Minibinder variants against a Neocallimastigaceae PH domain-like protein

The target was a PH domain-like protein from Neocallimastigaceae.

Target sequence: MDTAQKHAINLSVLKRYDNSITTIIESSSHVVVYSFEPSLQTWKKKGIEGTMFIFRRTKEPTTGFLVMNRLTPDNLIVYITSNMEIEISGDFVIYKTADDDVNGLWIYEAKDRERVGALLQEYALKI

Starting binder sequence: MPVSPAERRRRRRILIKAAFNLLGVQLDIAIRNEDGEGMTEQDRRELADARRALRAAVRLYRQQ

Folding the sequences together gives this model.
Amino acid sequence: MDTAQKHAINLSVLKRYDNSITTIIESSSHVVVYSFEPSLQTWKKKGIEGTMFIFRRTKEPTTGFLVMNRLTPDNLIVYITSNMEIEISGDFVIYKTADDDVNGLWIYEAKDRERVGALLQEYALKI
Amino acid sequence: MPVSPAERRRRRRILIKAAFNLLGVQLDIAIRNEDGEGMTEQDRRELADARRALRAAVRLYRQQ
């Protein structure tokens, strides 16, 4: 299966989750999601890891990301809102959701870390 | 004197960054061990420093 076929398949899968998605902006093949656990004052695995896609869609917010979970059928989808707190820290992209949940995306491929983190910050600032 | 809301937010941010930094160091070492490279003296120092930073961040966060 060639790259164009894989892209089309990936986009069709994303559209089943959110049919307003139009574009895959970037991807990273191995991302693990961790959360900050307030009661333990440390992190824990969220049970979500797999290919991450940064996407564009026709509805507001117009950008987001999805981690296609290979552990369970439950994927992670995050829509990037105006002024969402996103911070790059070492191997991690740390983001905070509306409920003040703090999460870290561990990006296995070192070549992807800076690019993915910068794109997410750009979209959070510019919405 | 009670900790201000701004100072509490700063201490929480330090704690969160220290927690994820320690995790990142641990994961990097685990990857190198899977490649058969083992733990270097630099790895041991980084891990010790990350653990020390997290402990300090927890103490700071818990102060009133």
């Amino acid at each position: 299966m060639d790259t164009a076929q894989k892209h089309a398949i990936n986009l069709s899968v994303l559209k089943r989750y959110d049919n307003s998605i139009t574009t895959i902006i970037e991807s990273s093949s191995h991302v693990v999601v961790y959360s900050f656990e307030p009661s333990l004052q440390t992190w824990k695995k969220k049970g979500i890891e797999g290919t991450m896609f940064i996407f564009r869609r026709t509805k507001e917010p117009t950008t987001g990301f999805l981690v296609m979970n290979r552990l369970t059928p439950d994927n992670l989808i995050v829509y990037i809102t105006s002024n969402m707190e996103i911070e790059i820290s070492g191997d991690f992209v740390i983001y905070k959701t509306a409920d003040d949940d703090v999460n870290g995306l561990w990006i296995y491929e070192a070549k992807d870390r800076e690019r993915v983190g910068a794109l997410l910050q750009e979209y959070a600032l510019k919405i | 004197m009670p900790v201000s809301p701004a100072e509490r937010r700063r201490r929480r941010r330090i704690l969160i960054k220290a927690a994820f930094n320690l995790l990142g160091v641990q994961l990097d070492i685990a990857i190198r061990n899977e490649d058969g490279e083992g733990m270097t003296e630099q790895d041991r120092r980084e891990l010790a420093d990350a653990r020390r930073a997290l402990r300090a961040a927890v103490r700071l966060y818990r102060q009133q």

All structures and binding outcomes described here were predicted by computer, and none was measured.

The starting binder served as the initial working design, and the first variant added R13K+F20I. In the binder's first helix, R13 only grazed the target's E87, while F20 lay against the target's F36, F92, I94 and G104. Predicted affinity decreased sharply, and the variant was discarded. No reliable bound arrangement emerged. Lysine keeps arginine's charge, so the likelier cause was replacing a broad, flat ring with a shorter, branched side chain, although the pair did not separate the two effects.

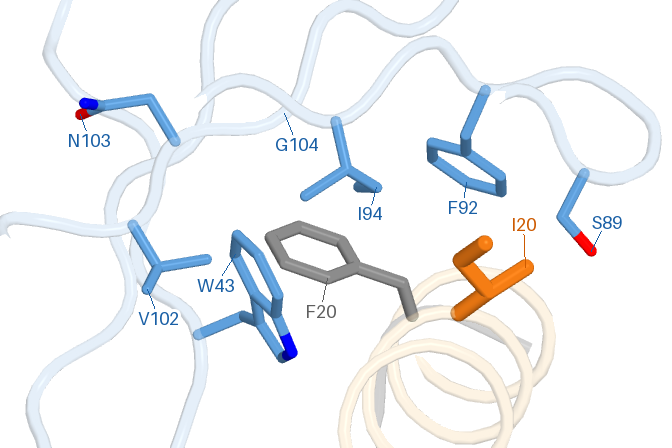
F20I among target residues W43, F92, I94 and G104, with the old side chain in gray, the new one in orange and the target's residues in blue. Dashes in these pictures mark polar contacts in a single prediction; the text goes by what most predictions agree on, which may be fewer bonds.

L23A+L27H changed two leucines further along that helix. L23 had touched the target's Y34, W43 and F92, and L27 its Y34 and W106. This pair caused a large decrease in predicted affinity and was not kept. The model could not place the binder with confidence. Alanine removes most of a leucine's nonpolar surface and histidine is more polar, so either could have spoiled the fit to these aromatic residues.

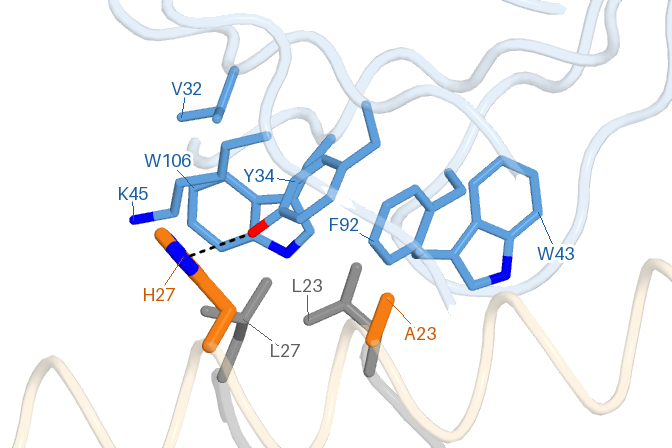
L23A+L27H beside target residues Y34, W43, F92 and W106.

R13E+F20V reversed the charge of the binder residue at the fringe of target E87 and replaced the ring that met target F36, F92, I94 and G104. Predicted affinity fell far below that of the starting binder, which stayed in place. There was no dependable complex to inspect. Valine was probably too small for the space F20 filled, and glutamate may also have been repelled by E87.

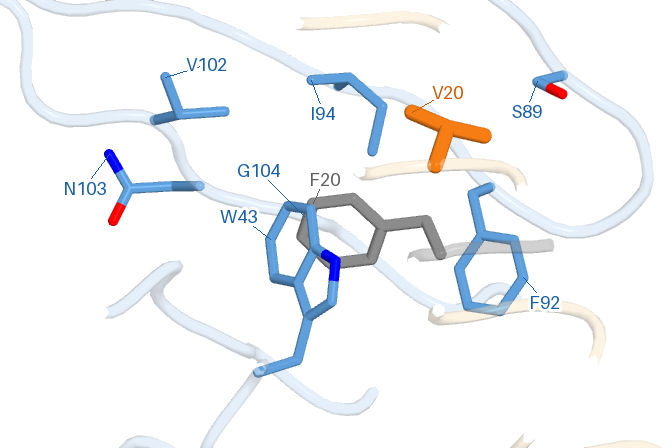
F20V with target residues W43, F92, I94 and G104.

In N21F+I31V, both on the first helix, the old N21 had no consistent contact with the target, and I31 rested on the target's W106 and Y108. Predicted affinity increased, and this variant became the working design. F21 reached target G90, while V31 kept both aromatic partners. Elsewhere, binder R12 gained a salt bridge to target D100, R13 settled against target E87, and K17 gained a backbone hydrogen bond with target S89. The added nonpolar surface at position 21 may have helped, but neither mutation was tested alone.

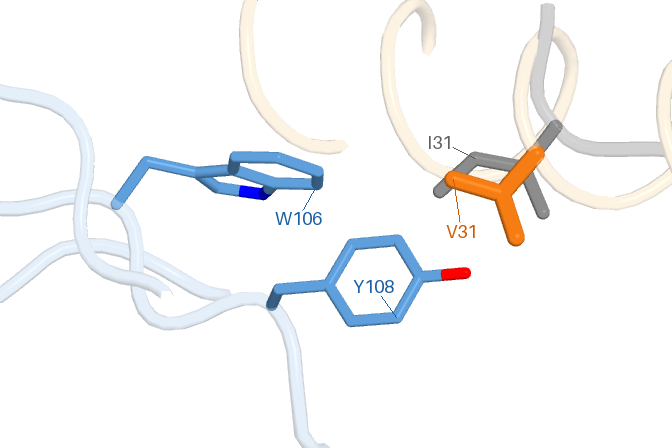
I31V next to target residues W106 and Y108.

A19S added a hydroxyl to a small binder residue that sat against the target's F36 and W43. The result was an increase in predicted affinity, and S19 joined F21 and V31 in the working design. The serine packed only against F36, and the salt bridge from binder R12 to target D100 disappeared. These contacts did not explain the gain.

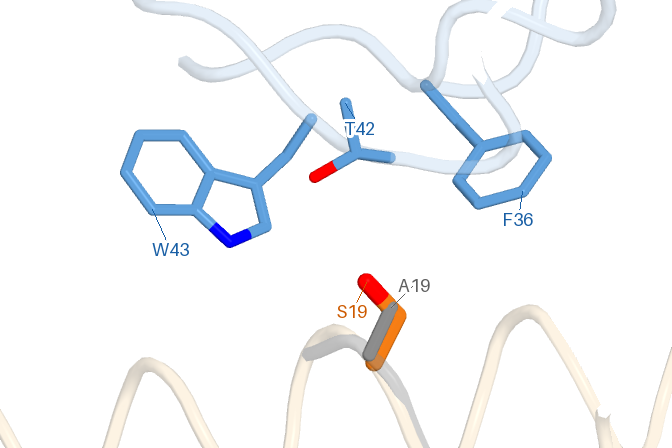
A19S near target residues F36, T42 and W43.

G24V+V58R altered one position in each binder helix. G24, in the first, had only brushed the target's D91 and F92, and V58, in the second, was at the margin of the target's Q41. Predicted affinity increased, so both mutations were carried forward. V24 packed against target W106, whereas R58 remained peripheral. Binder S19 now formed a hydrogen bond to target W43, I16 also reached W43, and F20 exchanged target F36 for L105. Binder K17 lost its contacts with target S89. Valine plausibly supplied nonpolar surface that glycine lacked and made the helix less flexible, though a contribution from R58 could not be excluded.

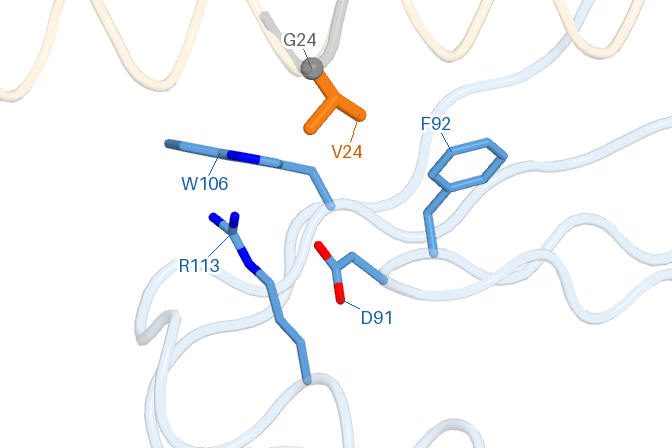
G24V with target residues D91, F92, W106 and R113.

L15A+K17P removed the binder leucine that touched target Q41 and the lysine that formed a salt bridge with target E87. A steep decrease in predicted affinity followed, and the working design was retained. No credible binding mode was found. Proline cannot donate a backbone hydrogen bond and tends to kink a helix, which made K17P the stronger suspect, though trimming L15 may have added to the loss.

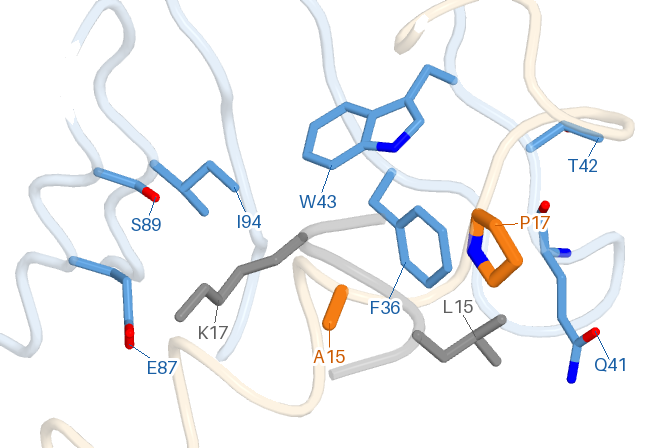
L15A+K17P laid onto the working design's pose, near target residues F36, Q41, E87 and S89.

E41P changed a glutamate in the binder's second helix that made no lasting contact with the target. Predicted affinity was essentially unchanged, and the mutation was not adopted. P41 made no lasting contact either. Proline was presumably tolerated here because the position lay away from the binding surface.

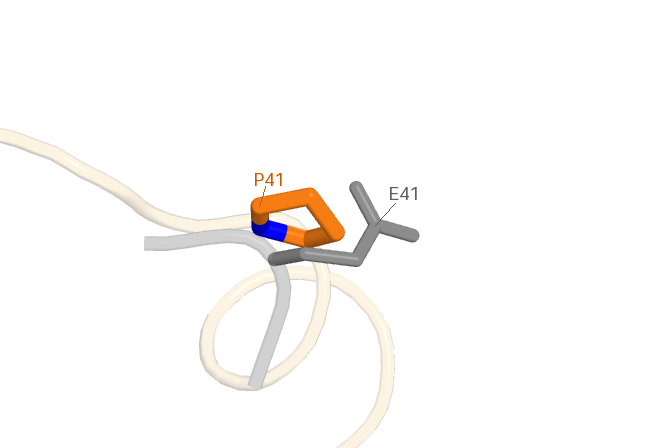
E41P, with no target residue close enough to be drawn.

F20D replaced a binder ring that by then was surrounded by the target's Y34, W43, F92, I94, G104 and L105. Predicted affinity decreased drastically, and F20 was kept. The variant had no well-defined position on the target. As a single mutation, it showed directly that this site mattered. Aspartate probably left much of the hydrophobic pocket empty while bringing in a charge that would be costly to bury.

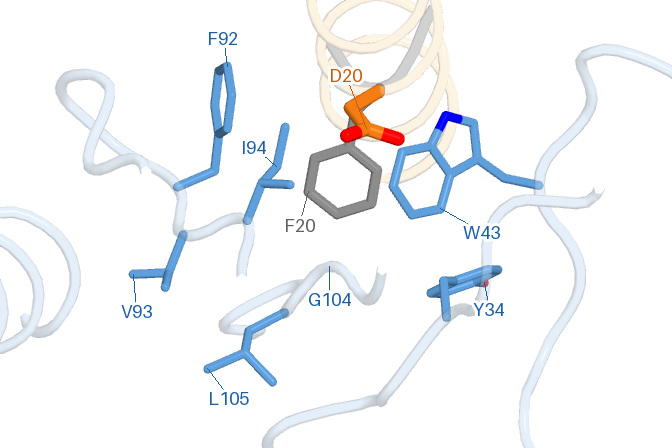
F20D laid onto the working design's pose, among target residues Y34, W43, F92, I94 and L105.

S19V+F20D combined that substitution for the binder's pocket-filling ring with replacement of the serine bonded to target W43. The decrease in predicted affinity was again large, and neither mutation was retained. The complex could not be modelled reliably. F20D alone had been enough to do this, so little could be learned about valine at position 19.

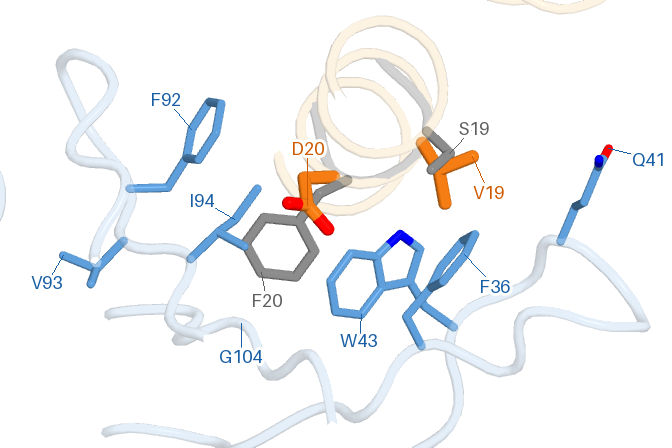
S19V+F20D laid onto the working design's pose, with target residues F36, W43, F92 and I94.

K17T exchanged the binder lysine that lay against target E87 and paired with its charge. Predicted affinity held about level, leaving the working design as it was. T17 touched target F92 instead. The salt bridge therefore appeared dispensable, perhaps because it was exposed to water or because the new contact made up for it.

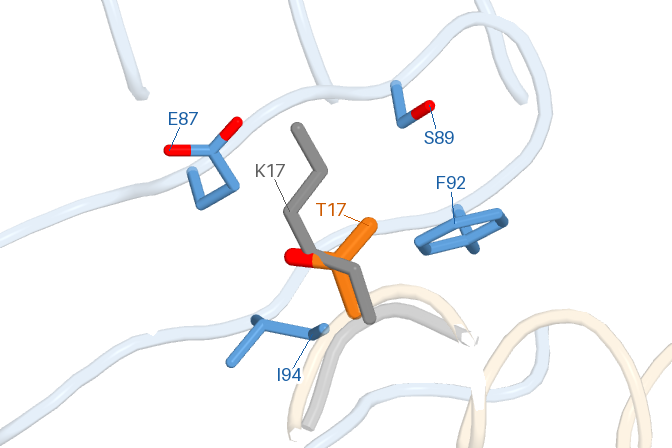
K17T near target residues E87, S89 and F92.

L23Y+V24A enlarged the binder residue lying on target Y34 and W43 and shrank its neighbor on target W106. Predicted affinity decreased heavily, and the pair was set aside. No trustworthy placement was obtained. Earlier designs had docked with only glycine at position 24, so crowding by the larger, more polar tyrosine seemed the more probable cause.

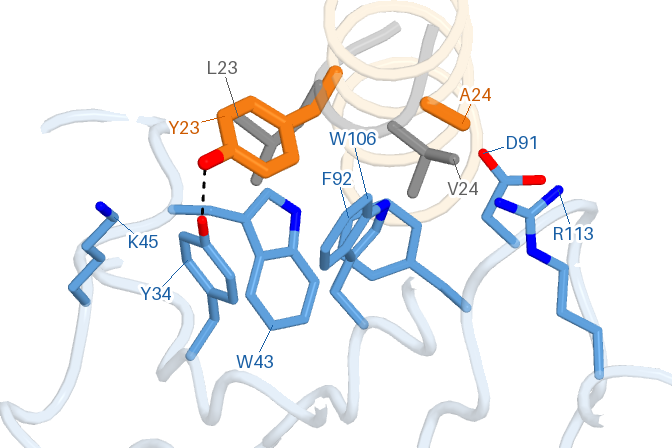
L23Y+V24A beside target residues Y34, W43, F92 and W106.

S19A restored the binder's original alanine in place of the serine that hydrogen-bonded to target W43. There was a clear decrease in predicted affinity, so the serine stayed. A19 packed against target F36, and the binder shifted. L15 gained target F36, F20 gained S89, and I16 made a backbone hydrogen bond with W43, but I16 lost I94, R13 lost its salt bridge to E87, and K17 no longer packed on E87. Together with the earlier gain from A19S, this supported serine over alanine, possibly because its hydroxyl helped seat the helix.

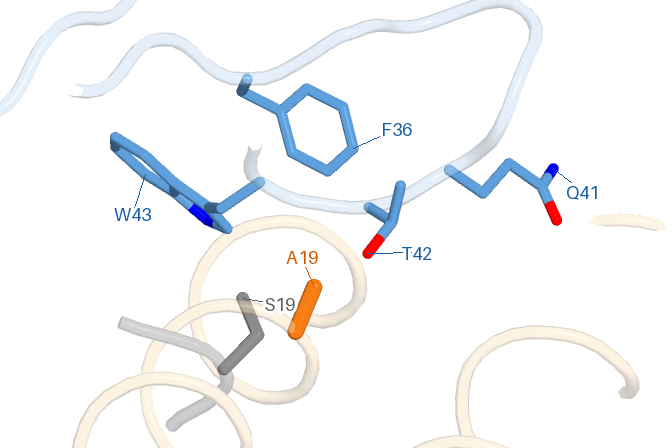
S19A with target residues F36, Q41 and W43.

I16L+K17E changed the binder isoleucine that contacted target F36, W43, I94 and V102 and reversed the charge paired with target E87. Predicted affinity barely moved, and the variant was not taken up. L16 lost I94 but kept the other contacts, while E17 sat near the like charge of E87. Leucine's similar size and hydrophobicity apparently sufficed, and, as with K17T, a positive charge at position 17 did not seem necessary.

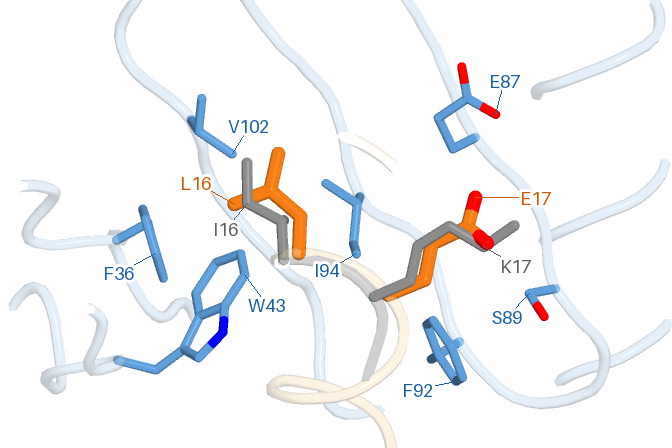
I16L+K17E among target residues F36, W43, E87, I94 and V102.

K17H+S19I replaced the binder's salt bridge partner for target E87 and its hydrogen bond partner for target W43. This brought a severe decrease in predicted affinity, and the working design stood. The model gave no convincing complex. Since position 17 had accepted threonine and glutamate, suspicion fell mainly on isoleucine at 19, which lacks the hydroxyl and may have been too bulky.

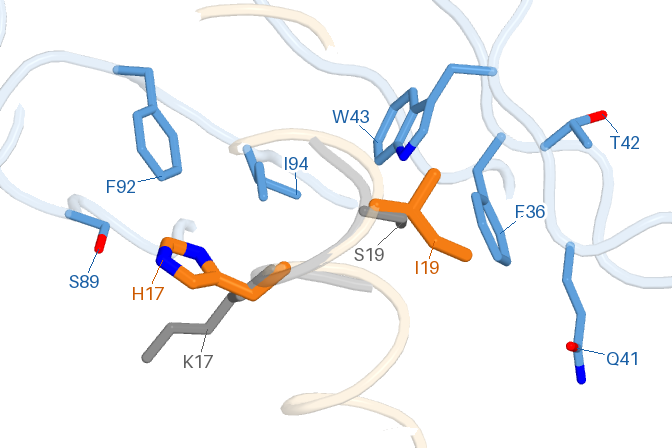
K17H+S19I laid onto the working design's pose, near target residues F36, W43, S89 and F92.

F20L+F21I removed adjacent binder rings, one from the pocket around target W43, F92 and I94 and the other from against target F92. Predicted affinity decreased, and both phenylalanines were kept. The binder still docked, but in a shifted position. L20 touched W43, F92 and I94 while losing Y34, G104 and L105, and I21 had no stable contact. Binder R13 and K17 also lost contacts with target E87. Leucine seemed to fill the pocket only partly, although the loss could not be divided between the mutations.

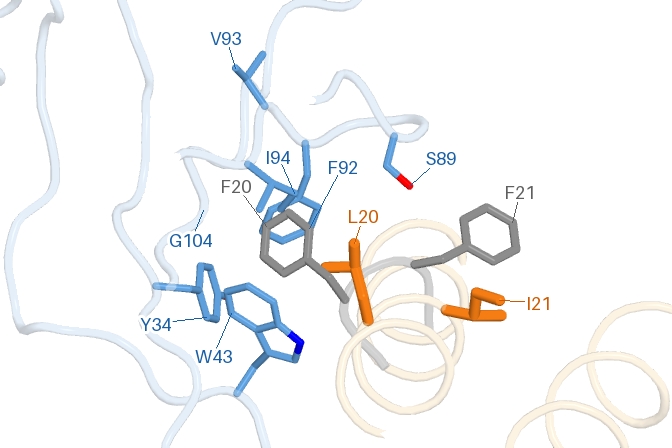
F20L+F21I with target residues Y34, W43, F92 and I94.

I16F+V24I enlarged two binder residues, the first in contact with target F36, W43, I94 and V102 and the second with target W106. Predicted affinity showed a major decrease, and the variant was dropped. Its placement was too uncertain to yield contacts. Position 16 had accepted leucine, so a rigid ring may have exceeded the room available, but crowding at position 24 was also possible.

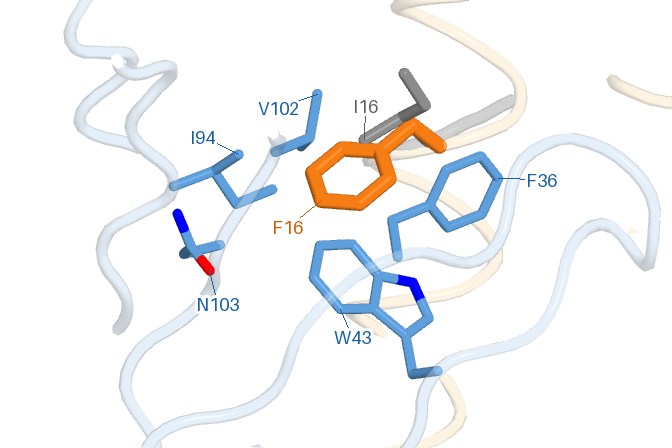
I16F laid onto the working design's pose, among target residues F36, W43, I94 and V102.

F20V+L27F took the binder's ring out of the pocket around target F92 and I94 and put one in place of the leucine on target Y34 and W106. Predicted affinity ended far lower, and neither change was kept. No reliable complex was produced. The result matched the earlier variant containing F20V, suggesting an underfilled pocket and leaving the effect of L27F unresolved.

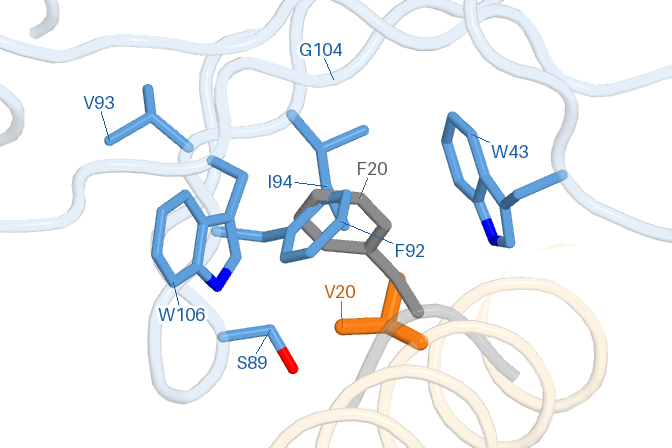
F20V near target residues W43, F92, I94 and G104.

S19M+F20M put methionines in place of the binder serine bonded to target W43 and the neighboring ring in the hydrophobic pocket. Predicted affinity decreased greatly, and the working design was unchanged. The binder could not be positioned confidently. A flexible chain may have been a poor substitute for the flat ring at 20, too long for the space at 19, or both.

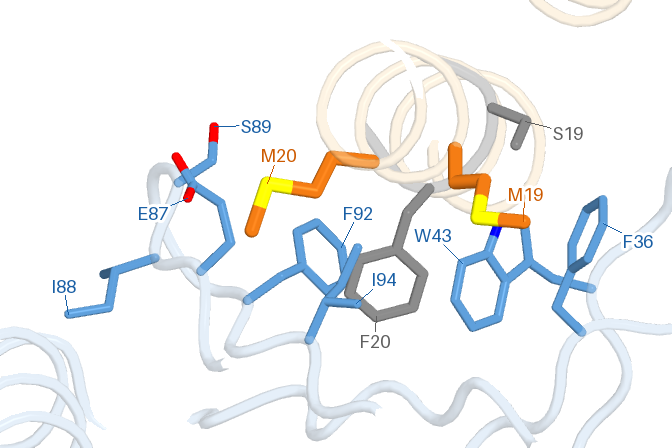
S19M+F20M with target residues F36, W43, F92 and I94.

The best design overall carried A19S+N21F+G24V+I31V+V58R. Its predicted affinity was far higher than that of the starting binder, and its interface was modelled with confidence.

Final binder sequence: MPVSPAERRRRRRILIKASFFLLVVQLDIAVRNEDGEGMTEQDRRELADARRALRAARRLYRQQ

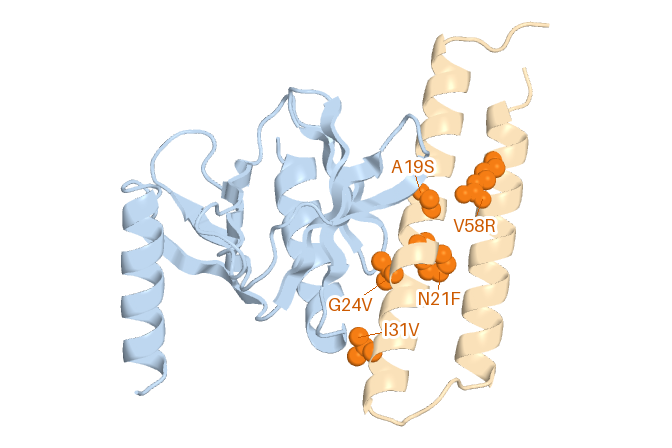
The final complex, with the target in pale blue, the binder in pale orange and the side chains that differ from the start as orange spheres.

The predictions favored a binder whose first helix laid a nonpolar face across the target's aromatic-rich strands. At its center was phenylalanine at binder position 20, among target Y34, W43, F92, I94, G104 and L105, and every variant that replaced it had lower predicted affinity. Position 19 favored a small serine able to bond with target W43, and position 16 took isoleucine or leucine against target F36, W43 and V102. Leucines at 23 and 27 covered target Y34, W43 and W106. Phenylalanine at 21 on target F92, valine at 24 on W106 and valine at 31 on W106 and Y108 extended this face, although these positions were only ever changed in pairs.

Around that core, binder R13 and K17 paired with target E87, and binder D28 formed a hydrogen bond to target W106 and a salt bridge to R113, though the charge at 17 proved replaceable and D28 was never varied. The predictions argued most directly against a negative charge at position 20. With less certainty, because the mutations came in pairs, they also disfavored smaller or non-aromatic residues there, bulky ones at 19, aromatic ones at 16 or 23, alanine at 23 together with histidine at 27, and proline within the binding helix.